Client: The target is a STAS domain-containing protein from Gallaecimonas, possibly a single domain of it.

Target sequence: MSLDIRWQSPELQLAGTLDRNTVPGLWQRRASFVGLKTLAVNGLDKVDTAGLAVLLDLCERYPEVRVTGASERLKKLAELGDLEDILPIEHS

Starting binder: EIEYLKEIADRWIKVFEEDLKEYGEKDPEKIVKEAKKYMLEVIEEKVKKGKVDSKKIRKYILKYFRAYFAGNPEEVIKEILNQ

A model of the two together, with the target as the first chain:
């Protein structure tokens, strides 16, 4: 289980698994992405409730961010909580 | 409004319990029972005081799940109750 975090300002690329084992590392670095505008999650193979929560933490910290490449699983998780108006998923 | 937010919390509790079982947690029912208690307390407190911001409450419910693994759940609860 691993998460690859690639910061190339203003884009943050996440790949691999975002769950209880990897969320702490991303959360610890949450303030390090100054200027974040694109949160690219097309490389995430697994995301759970803790993973969704840390993504929302990032969106709250960086209010201009848009989320790209969201999987159908991630979109379904967001729908369960009516989070579509909070999670800025880019639909194109 | 209070019933809507309680329904949202219920959906998240079920998904969170499934995640805990997949992680191999020994007592997922105890963990979700505590989580449900705190979520209901937050919802009732905010609705009772007329401070209902549905987006903030839904976001804080989810922050509780992250804080269980990264951070401190009690601090998340204190944070929203002090708004």
């Amino acid at each position: 289980m691993s998460l690859d975090i690639r910061w190339q300002s203003p884009e943050l690329q996440l790949a691999g698994t975002l769950d209880r084992n990897t969320v702490p590392g991303l959360w610890q670095r949450r303030a390090s992405f100054v200027g974040l505008k694109t949160l690219a999650v097309n490389g995430l193979d697994k995301v759970d409730t803790a993973g969704l929560a840390v993504l929302l933490d990032l969106c709250e910290r960086y209010p201009e961010v848009r989320v790209t490449g969201a999987s159908e699983r991630l979109k379904k998780l967001a729908e369960l909580g009516d989070l579509e108006d909070i999670l800025p998923i880019e639909h194109s | 409004e209070i019933e809507y937010l309680k329904e949202i919390a219920d959906r998240w509790i079920k998904v969170f319990e499934e995640d805990l079982k997949e992680y191999g947690e020994k007592d997922p029912e105890k963990i979700v029972k505590e989580a449900k208690k705190y979520m209901l307390e937050v919802i009732e407190e905010k609705v009772k005081k007329g401070k209902v911001d549905s987006k903030k409450i839904r976001k804080y419910i989810l922050k509780y799940f992250r804080a269980y693994f990264a951070g401190n759940p009690e601090e998340v609860i204190k944070e929203i109750l002090n708004q």

Consultant: All the structures and binding changes here are computed by a model, not measured.

Client: The first round is F69L, in the binder's third helix, where F69 rests against target R20 and A50. Does it represent an improvement in predicted binding?

Consultant: No, it is neither better nor worse, so the starting design stays. Leucine reaches the same two residues, which suggests the aromatic ring is dispensable.

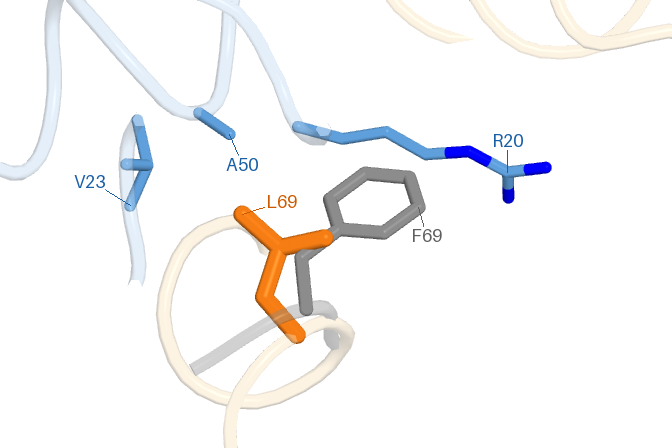
F69L with target R20, V23 and A50, showing the old side chain in gray, the new one in orange and target residues in blue. Throughout, dashed lines are the polar contacts of just the one model drawn; the text follows the consensus of the predictions, so the two can differ.

Client: Next come I8L, L62Y, F65Y and R66E. On the target, I8 touches G81, L62 meets L52, A53 and L56, and F65 grazes T49 and A50. R66 lies against W27, A53 and V54 and forms a salt bridge with D57. Is this variant predicted to bind more strongly?

Consultant: No, it appears to bind more weakly. L8 keeps target G81 and Y65 meets T49, but Y62 trades L52 and A53 for L83, and E66 loses the salt bridge. Adding an acid near target D57 may hurt, though no substitution is isolated.

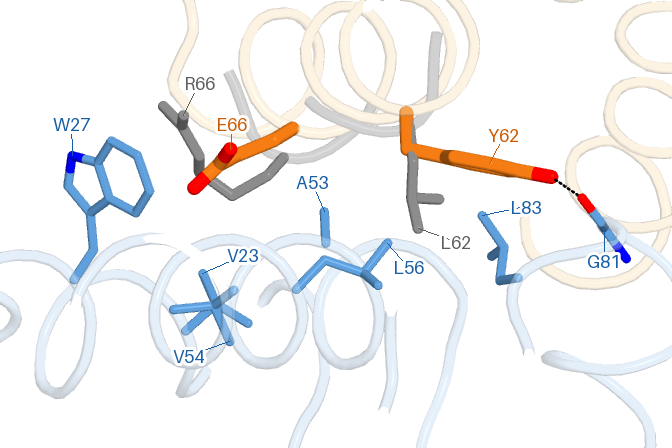
R66E and L62Y with target W27, A53, V54, L56 and L83.

Client: Can you tell me whether R66V alone, removing that bridge to target D57, damages the interface?

Consultant: No, predicted binding likely holds, and the starting design stays. Valine still touches target W27 and A53, so nonpolar contact may be enough here.

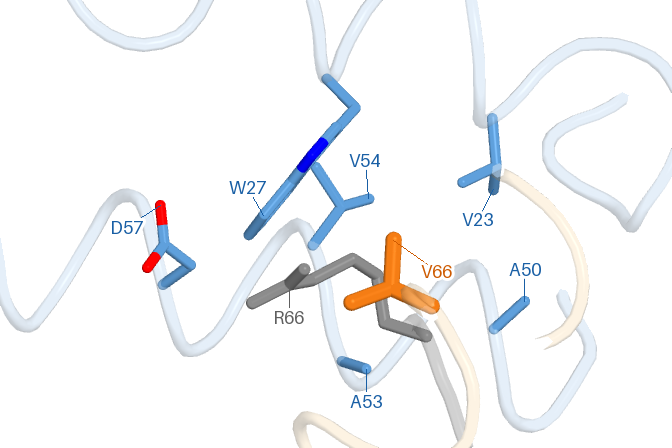
R66V with target W27, A53, V54 and D57.

Client: In the binder's first helix, W12 contacts target T49, L52, L77, G81 and L83. Assess whether W12L is likely to gain or lose affinity.

Consultant: It is predicted to gain, and becomes the best design so far. Leucine keeps only target G81, while binder V15 now reaches L77 and F65 reaches T49. Perhaps the bulky tryptophan keeps its neighbours from settling, although the contacts alone don't explain the gain.

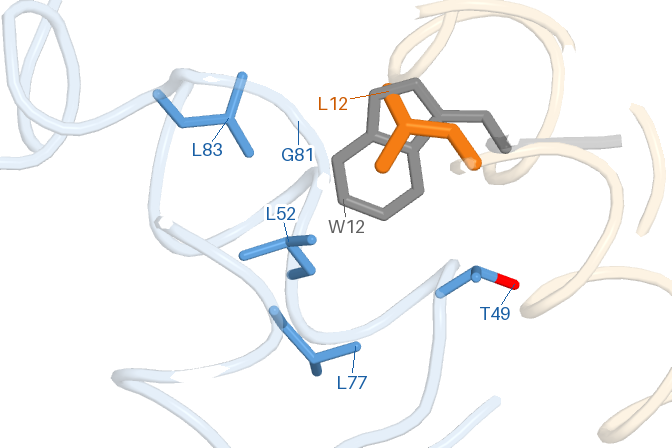
W12L with target T49, L52, L77, G81 and L83.

Client: Binder R58 hydrogen-bonds to the backbone of target D82, pairs with D85 and touches I86. With L12 in place, is R58N a predicted improvement?

Consultant: No, a regression. Asparagine bonds to the backbone of target G81 and touches L83, while binder K55 picks up D85. The short, neutral side chain probably serves this acidic loop less well than a long, positive one.

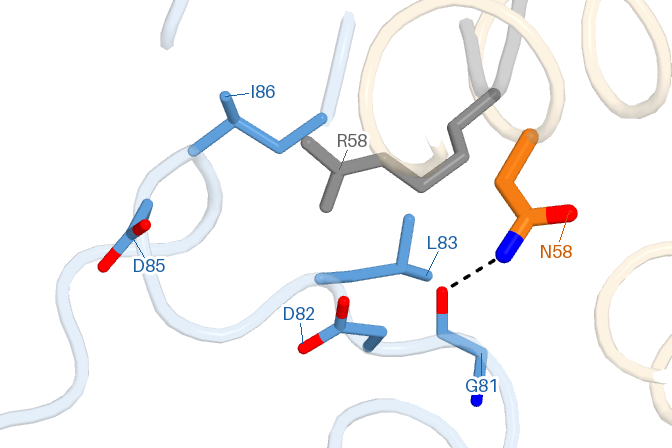
R58N with target G81, D82, L83, D85 and I86.

Client: Back to binder F69, against target R20 and A50. Is F69Y predicted to bind more strongly?

Consultant: No, it appears comparable and isn't kept. Tyrosine holds the same contacts, and its hydroxyl finds no evident partner.

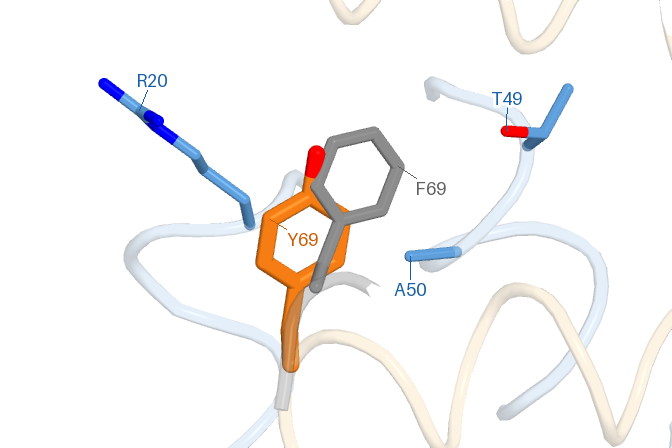
F69Y with target R20, T49 and A50.

Client: Now E25R, K59E, L62A and R66A. On the target, the binder's loop residue E25 pairs with R20, and K59 pairs with E60 and touches I86. L62 meets L52, A53 and L56, and R66 meets W27 and V54. Do these damage the interface?

Consultant: Yes, predicted binding suffers badly. Two salt bridges become like-charge encounters, R25 with target R20 and E59 with target E60. A62 only skims the surface, and A66 touches just A53. Repulsion and lost packing probably both contribute.

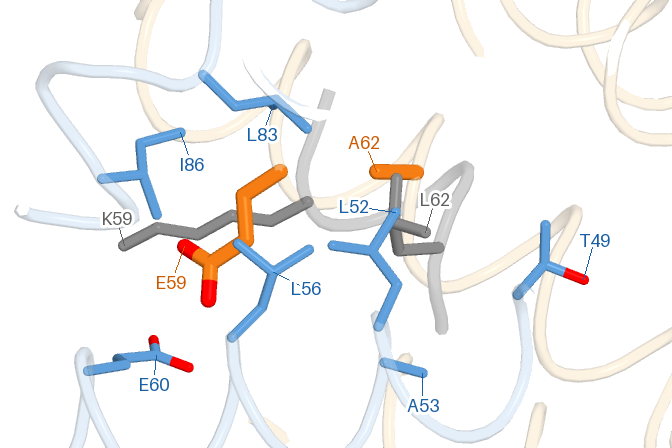
K59E and L62A with target L52, A53, L56, E60 and I86.

Client: Consider L62M with F69A. L62 sits on target L52, A53 and L56, and F69 on R20 and A50. Is affinity likely to rise or fall?

Consultant: It is predicted to rise, and both substitutions join L12 in the best design so far. M62 keeps the leucine's partners and adds target L83, while A69 touches R20 and V23. Flexible methionine may fit that hydrophobic patch better, but the credit belongs to the pair.

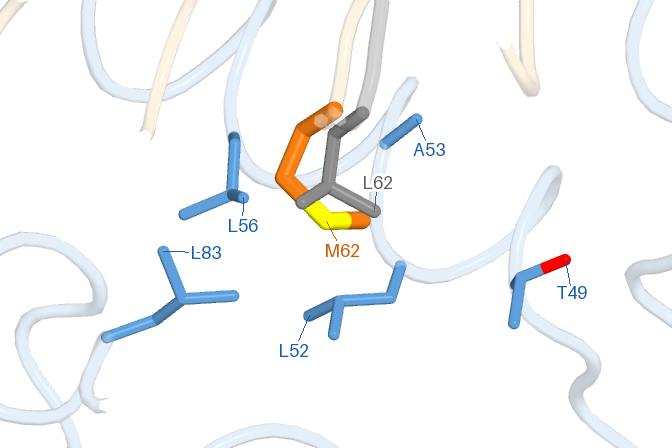
L62M with target L52, A53, L56 and L83.

Client: Next are R11E, F16L, E25M and R66I. On the target, R11 touches L80 and bonds to its backbone, F16 grazes T49, E25 pairs with R20, and R66 touches W27 and pairs with D57. Does the model see an improvement?

Consultant: No, a regression. The hydrogen bond and both salt bridges disappear. I66 covers target W27, A53 and V54, but the other three make only glancing contact. Since valine is tolerated at binder position 66, I suspect positions 11 and 25 more.

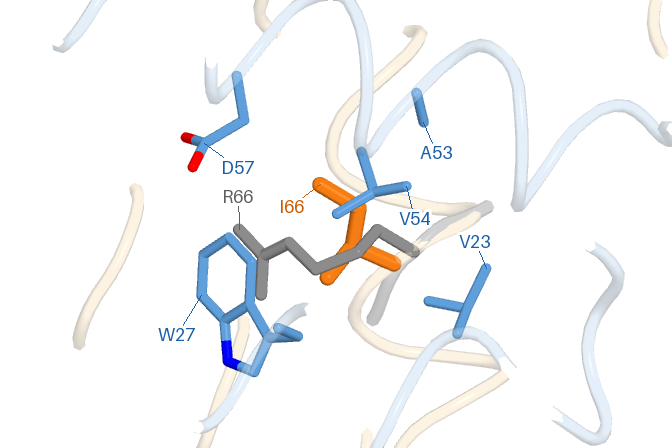
R66I with target W27, A53, V54 and D57.

Client: What about R11L with E22R? R11 has that bond to target L80, and E22 a salt bridge with target K46. Is stronger binding predicted?

Consultant: No, it appears weaker. L11 merely brushes target L80, and R22 brushes D48. Leucine cannot donate a side-chain hydrogen bond and arginine cannot pair with lysine, so either loss could matter.

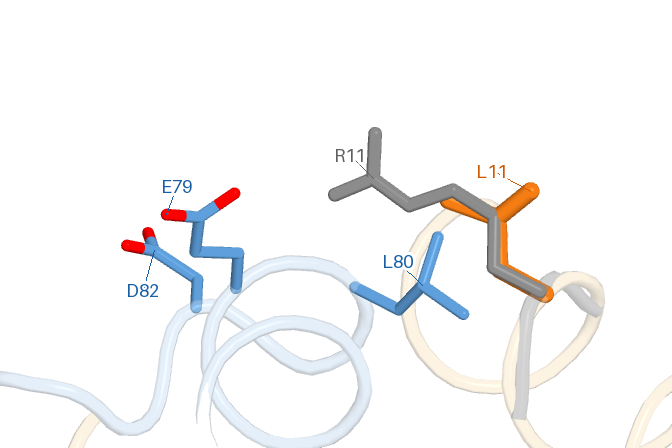
R11L with target E79, L80 and D82.

Client: Binder I8 lies against target G81 and D82. Does I8K harm the interface?

Consultant: Yes, binding likely suffers in the model. Lysine touches both residues but forms no salt bridge, and binder R11 loses its bond to target L80. A charge here may unsettle that neighbouring arginine.

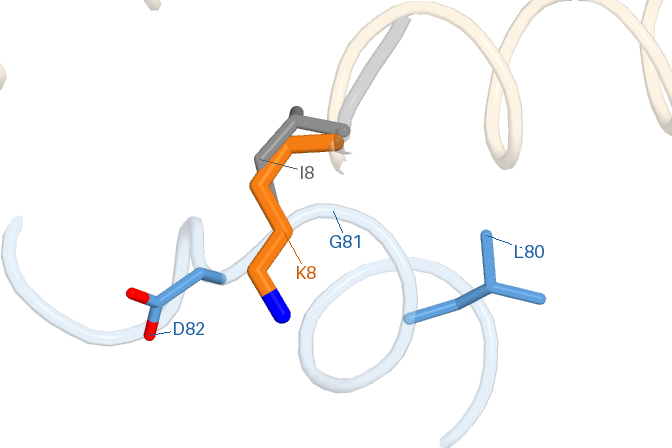
I8K with target L80, G81 and D82.

Client: Binder V15 contacts target T49 and L77. Would V15N gain or lose affinity?

Consultant: Likely neither; predicted affinity holds, and V15 stays. Asparagine hydrogen-bonds to target R73 and touches L80, apparently an even trade for valine's packing.

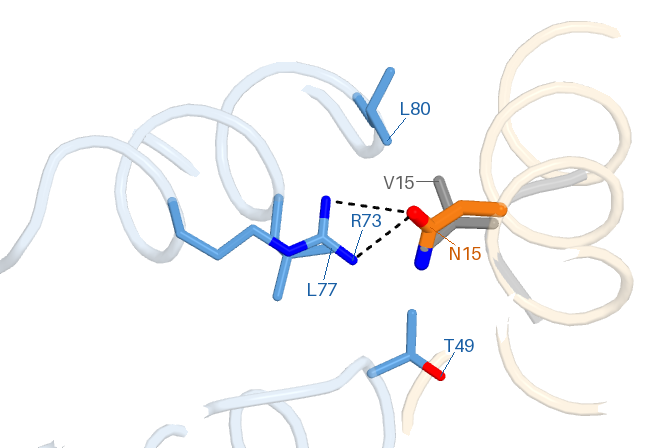
V15N with target T49, R73, L77 and L80.

Client: Then E25P with A69M. E25 packs and pairs with target R20, and A69 touches R20 and V23. Is that an improvement in predicted binding?

Consultant: No, a large regression. P25 has no stable target contact, while M69 touches target R20 and A50 and makes a backbone hydrogen bond with R20. Large residues are tolerated at binder position 69 earlier, so proline is the likelier cause, removing the salt bridge and perhaps distorting the loop.

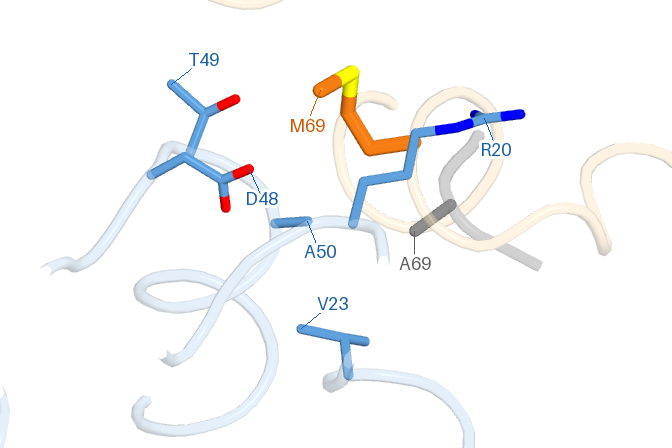
A69M with target R20, V23 and A50.

Client: At the end of the binder's first helix, Y23 touches target D19 and R20 and hydrogen-bonds to D48. Is Y23L predicted to bind more strongly?

Consultant: Yes, it appears to, and L23 is carried forward. Leucine keeps only target R20, but binder D19 now packs against D48, and R66 against A53 and V54. The smaller side chain may allow closer seating, outweighing the lost hydrogen bond.

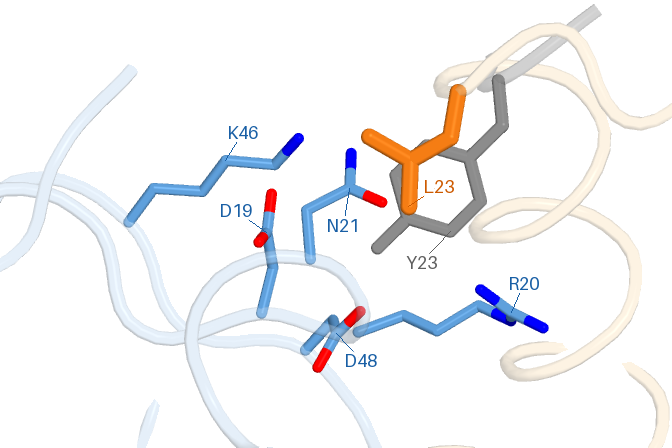
Y23L with target D19, R20 and D48.

Client: Now D19S with R58F. Binder D19 hydrogen-bonds to target T49 through both backbone and side chain, pairs with R73, and sits close to the like-charged D48. R58 holds target D82 and D85. Is the interface damaged?

Consultant: Yes, predicted binding suffers severely. The model cannot place the binder reliably, so the new contacts are unknown. Two polar anchors are probably lost at once, and their shares can't be separated.

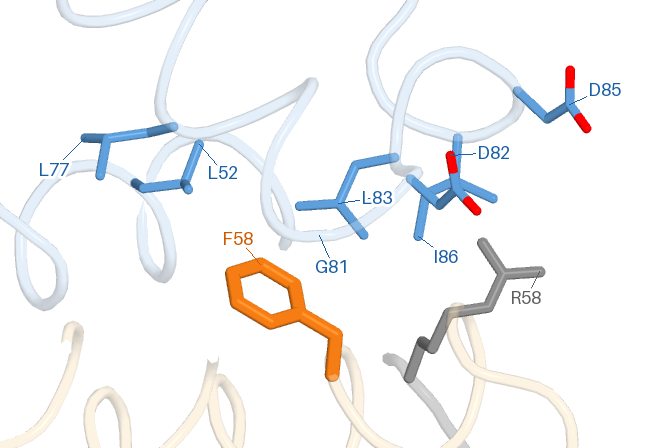
R58F with target G81, D82, L83, D85 and I86.

Client: Take V15A, E45N, K55R and A70M. On the target, V15 touches T49 and L77, and K55 touches I86. A70 meets P24 and W27, with a backbone hydrogen bond to W27. E45, in the binder's second helix, has no lasting contact. Is a gain or a loss of affinity likely?

Consultant: A gain is predicted, and all four are kept. R55 adds a hydrogen bond to the backbone of target D85, and M70 lies against P24 and W27, without the backbone bond. A15 makes only light contact, and N45 none that lasts. Arginine's bond and methionine's larger surface are plausible contributors, but neither is isolated.

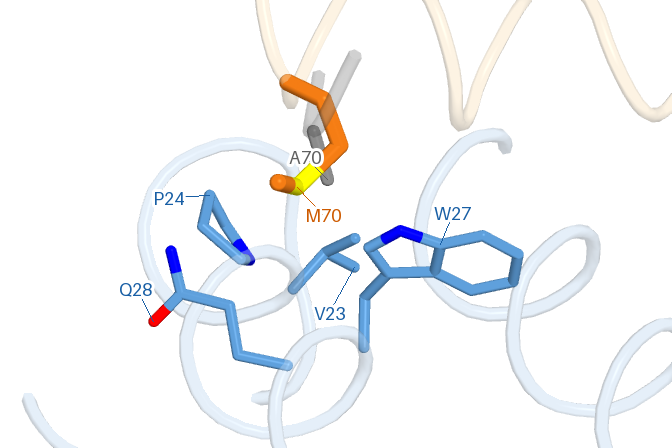
A70M with target V23, P24, W27 and Q28.

Client: How about Y4K with R66I? Y4 packs against target D82 and hydrogen-bonds to it, while R66 touches W27 and pairs with D57. Does predicted binding improve?

Consultant: No, it regresses. K4 scarcely reaches target D82 despite its opposite charge, and I66 exchanges the salt bridge for contact with A53 and V54. Losing the tyrosine may be the cost, though I66 appears only in weaker combinations and can't be cleared.

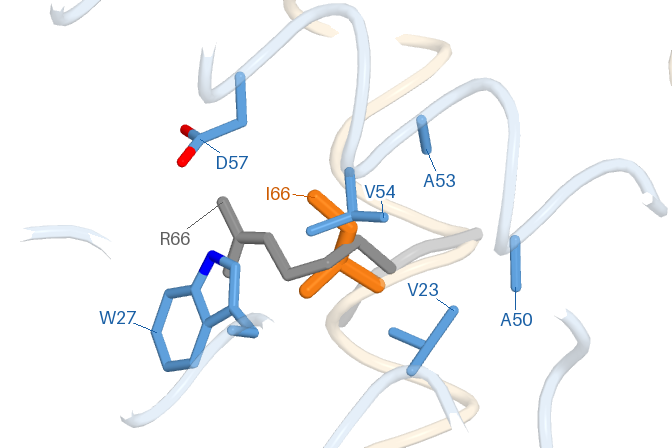
R66I with target W27, A53, V54 and D57.

Client: Which design is best overall?

Consultant: The one carrying W12L, V15A, Y23L, E45N, K55R, L62M, F69A and A70M. It is predicted to bind far better than the start, with a confidently modelled interface.

Final binder: EIEYLKEIADRLIKAFEEDLKELGEKDPEKIVKEAKKYMLEVIENKVKKGKVDSRKIRKYIMKYFRAYAMGNPEEVIKEILNQ

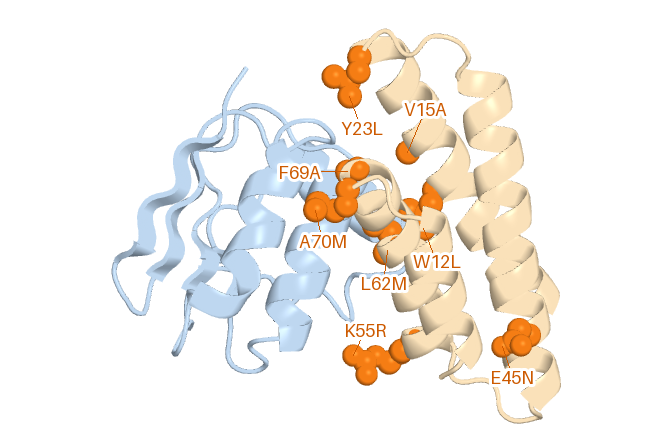
The final complex, with the target pale blue, the binder pale orange and side chains that differ from the start as orange spheres.

Client: So what does this target want from a binder?

Consultant: The predictions favor nonpolar packing framed by polar anchors. Binder M62 covers target L52, A53, L56 and L83, and M70 covers P24 and W27. Leucine beats the larger aromatic residue at binder positions 12 and 23, while positions 15, 66 and 69 allow some variety.

Along the target's stretch from L80 to I86, they favor binder arginines at 11, 55 and 58, with Y4 and a nonpolar I8. Elsewhere they favor keeping binder D19 against target T49 and R73, E25 against R20, and K63 by D57 and E60. The evidence is most direct for I8 and R58; the other anchors rest on combined substitutions or contacts alone.

They disfavor lysine at binder position 8 and asparagine at 58 and, less certainly, proline at 25 and like charges facing target R20 or E60.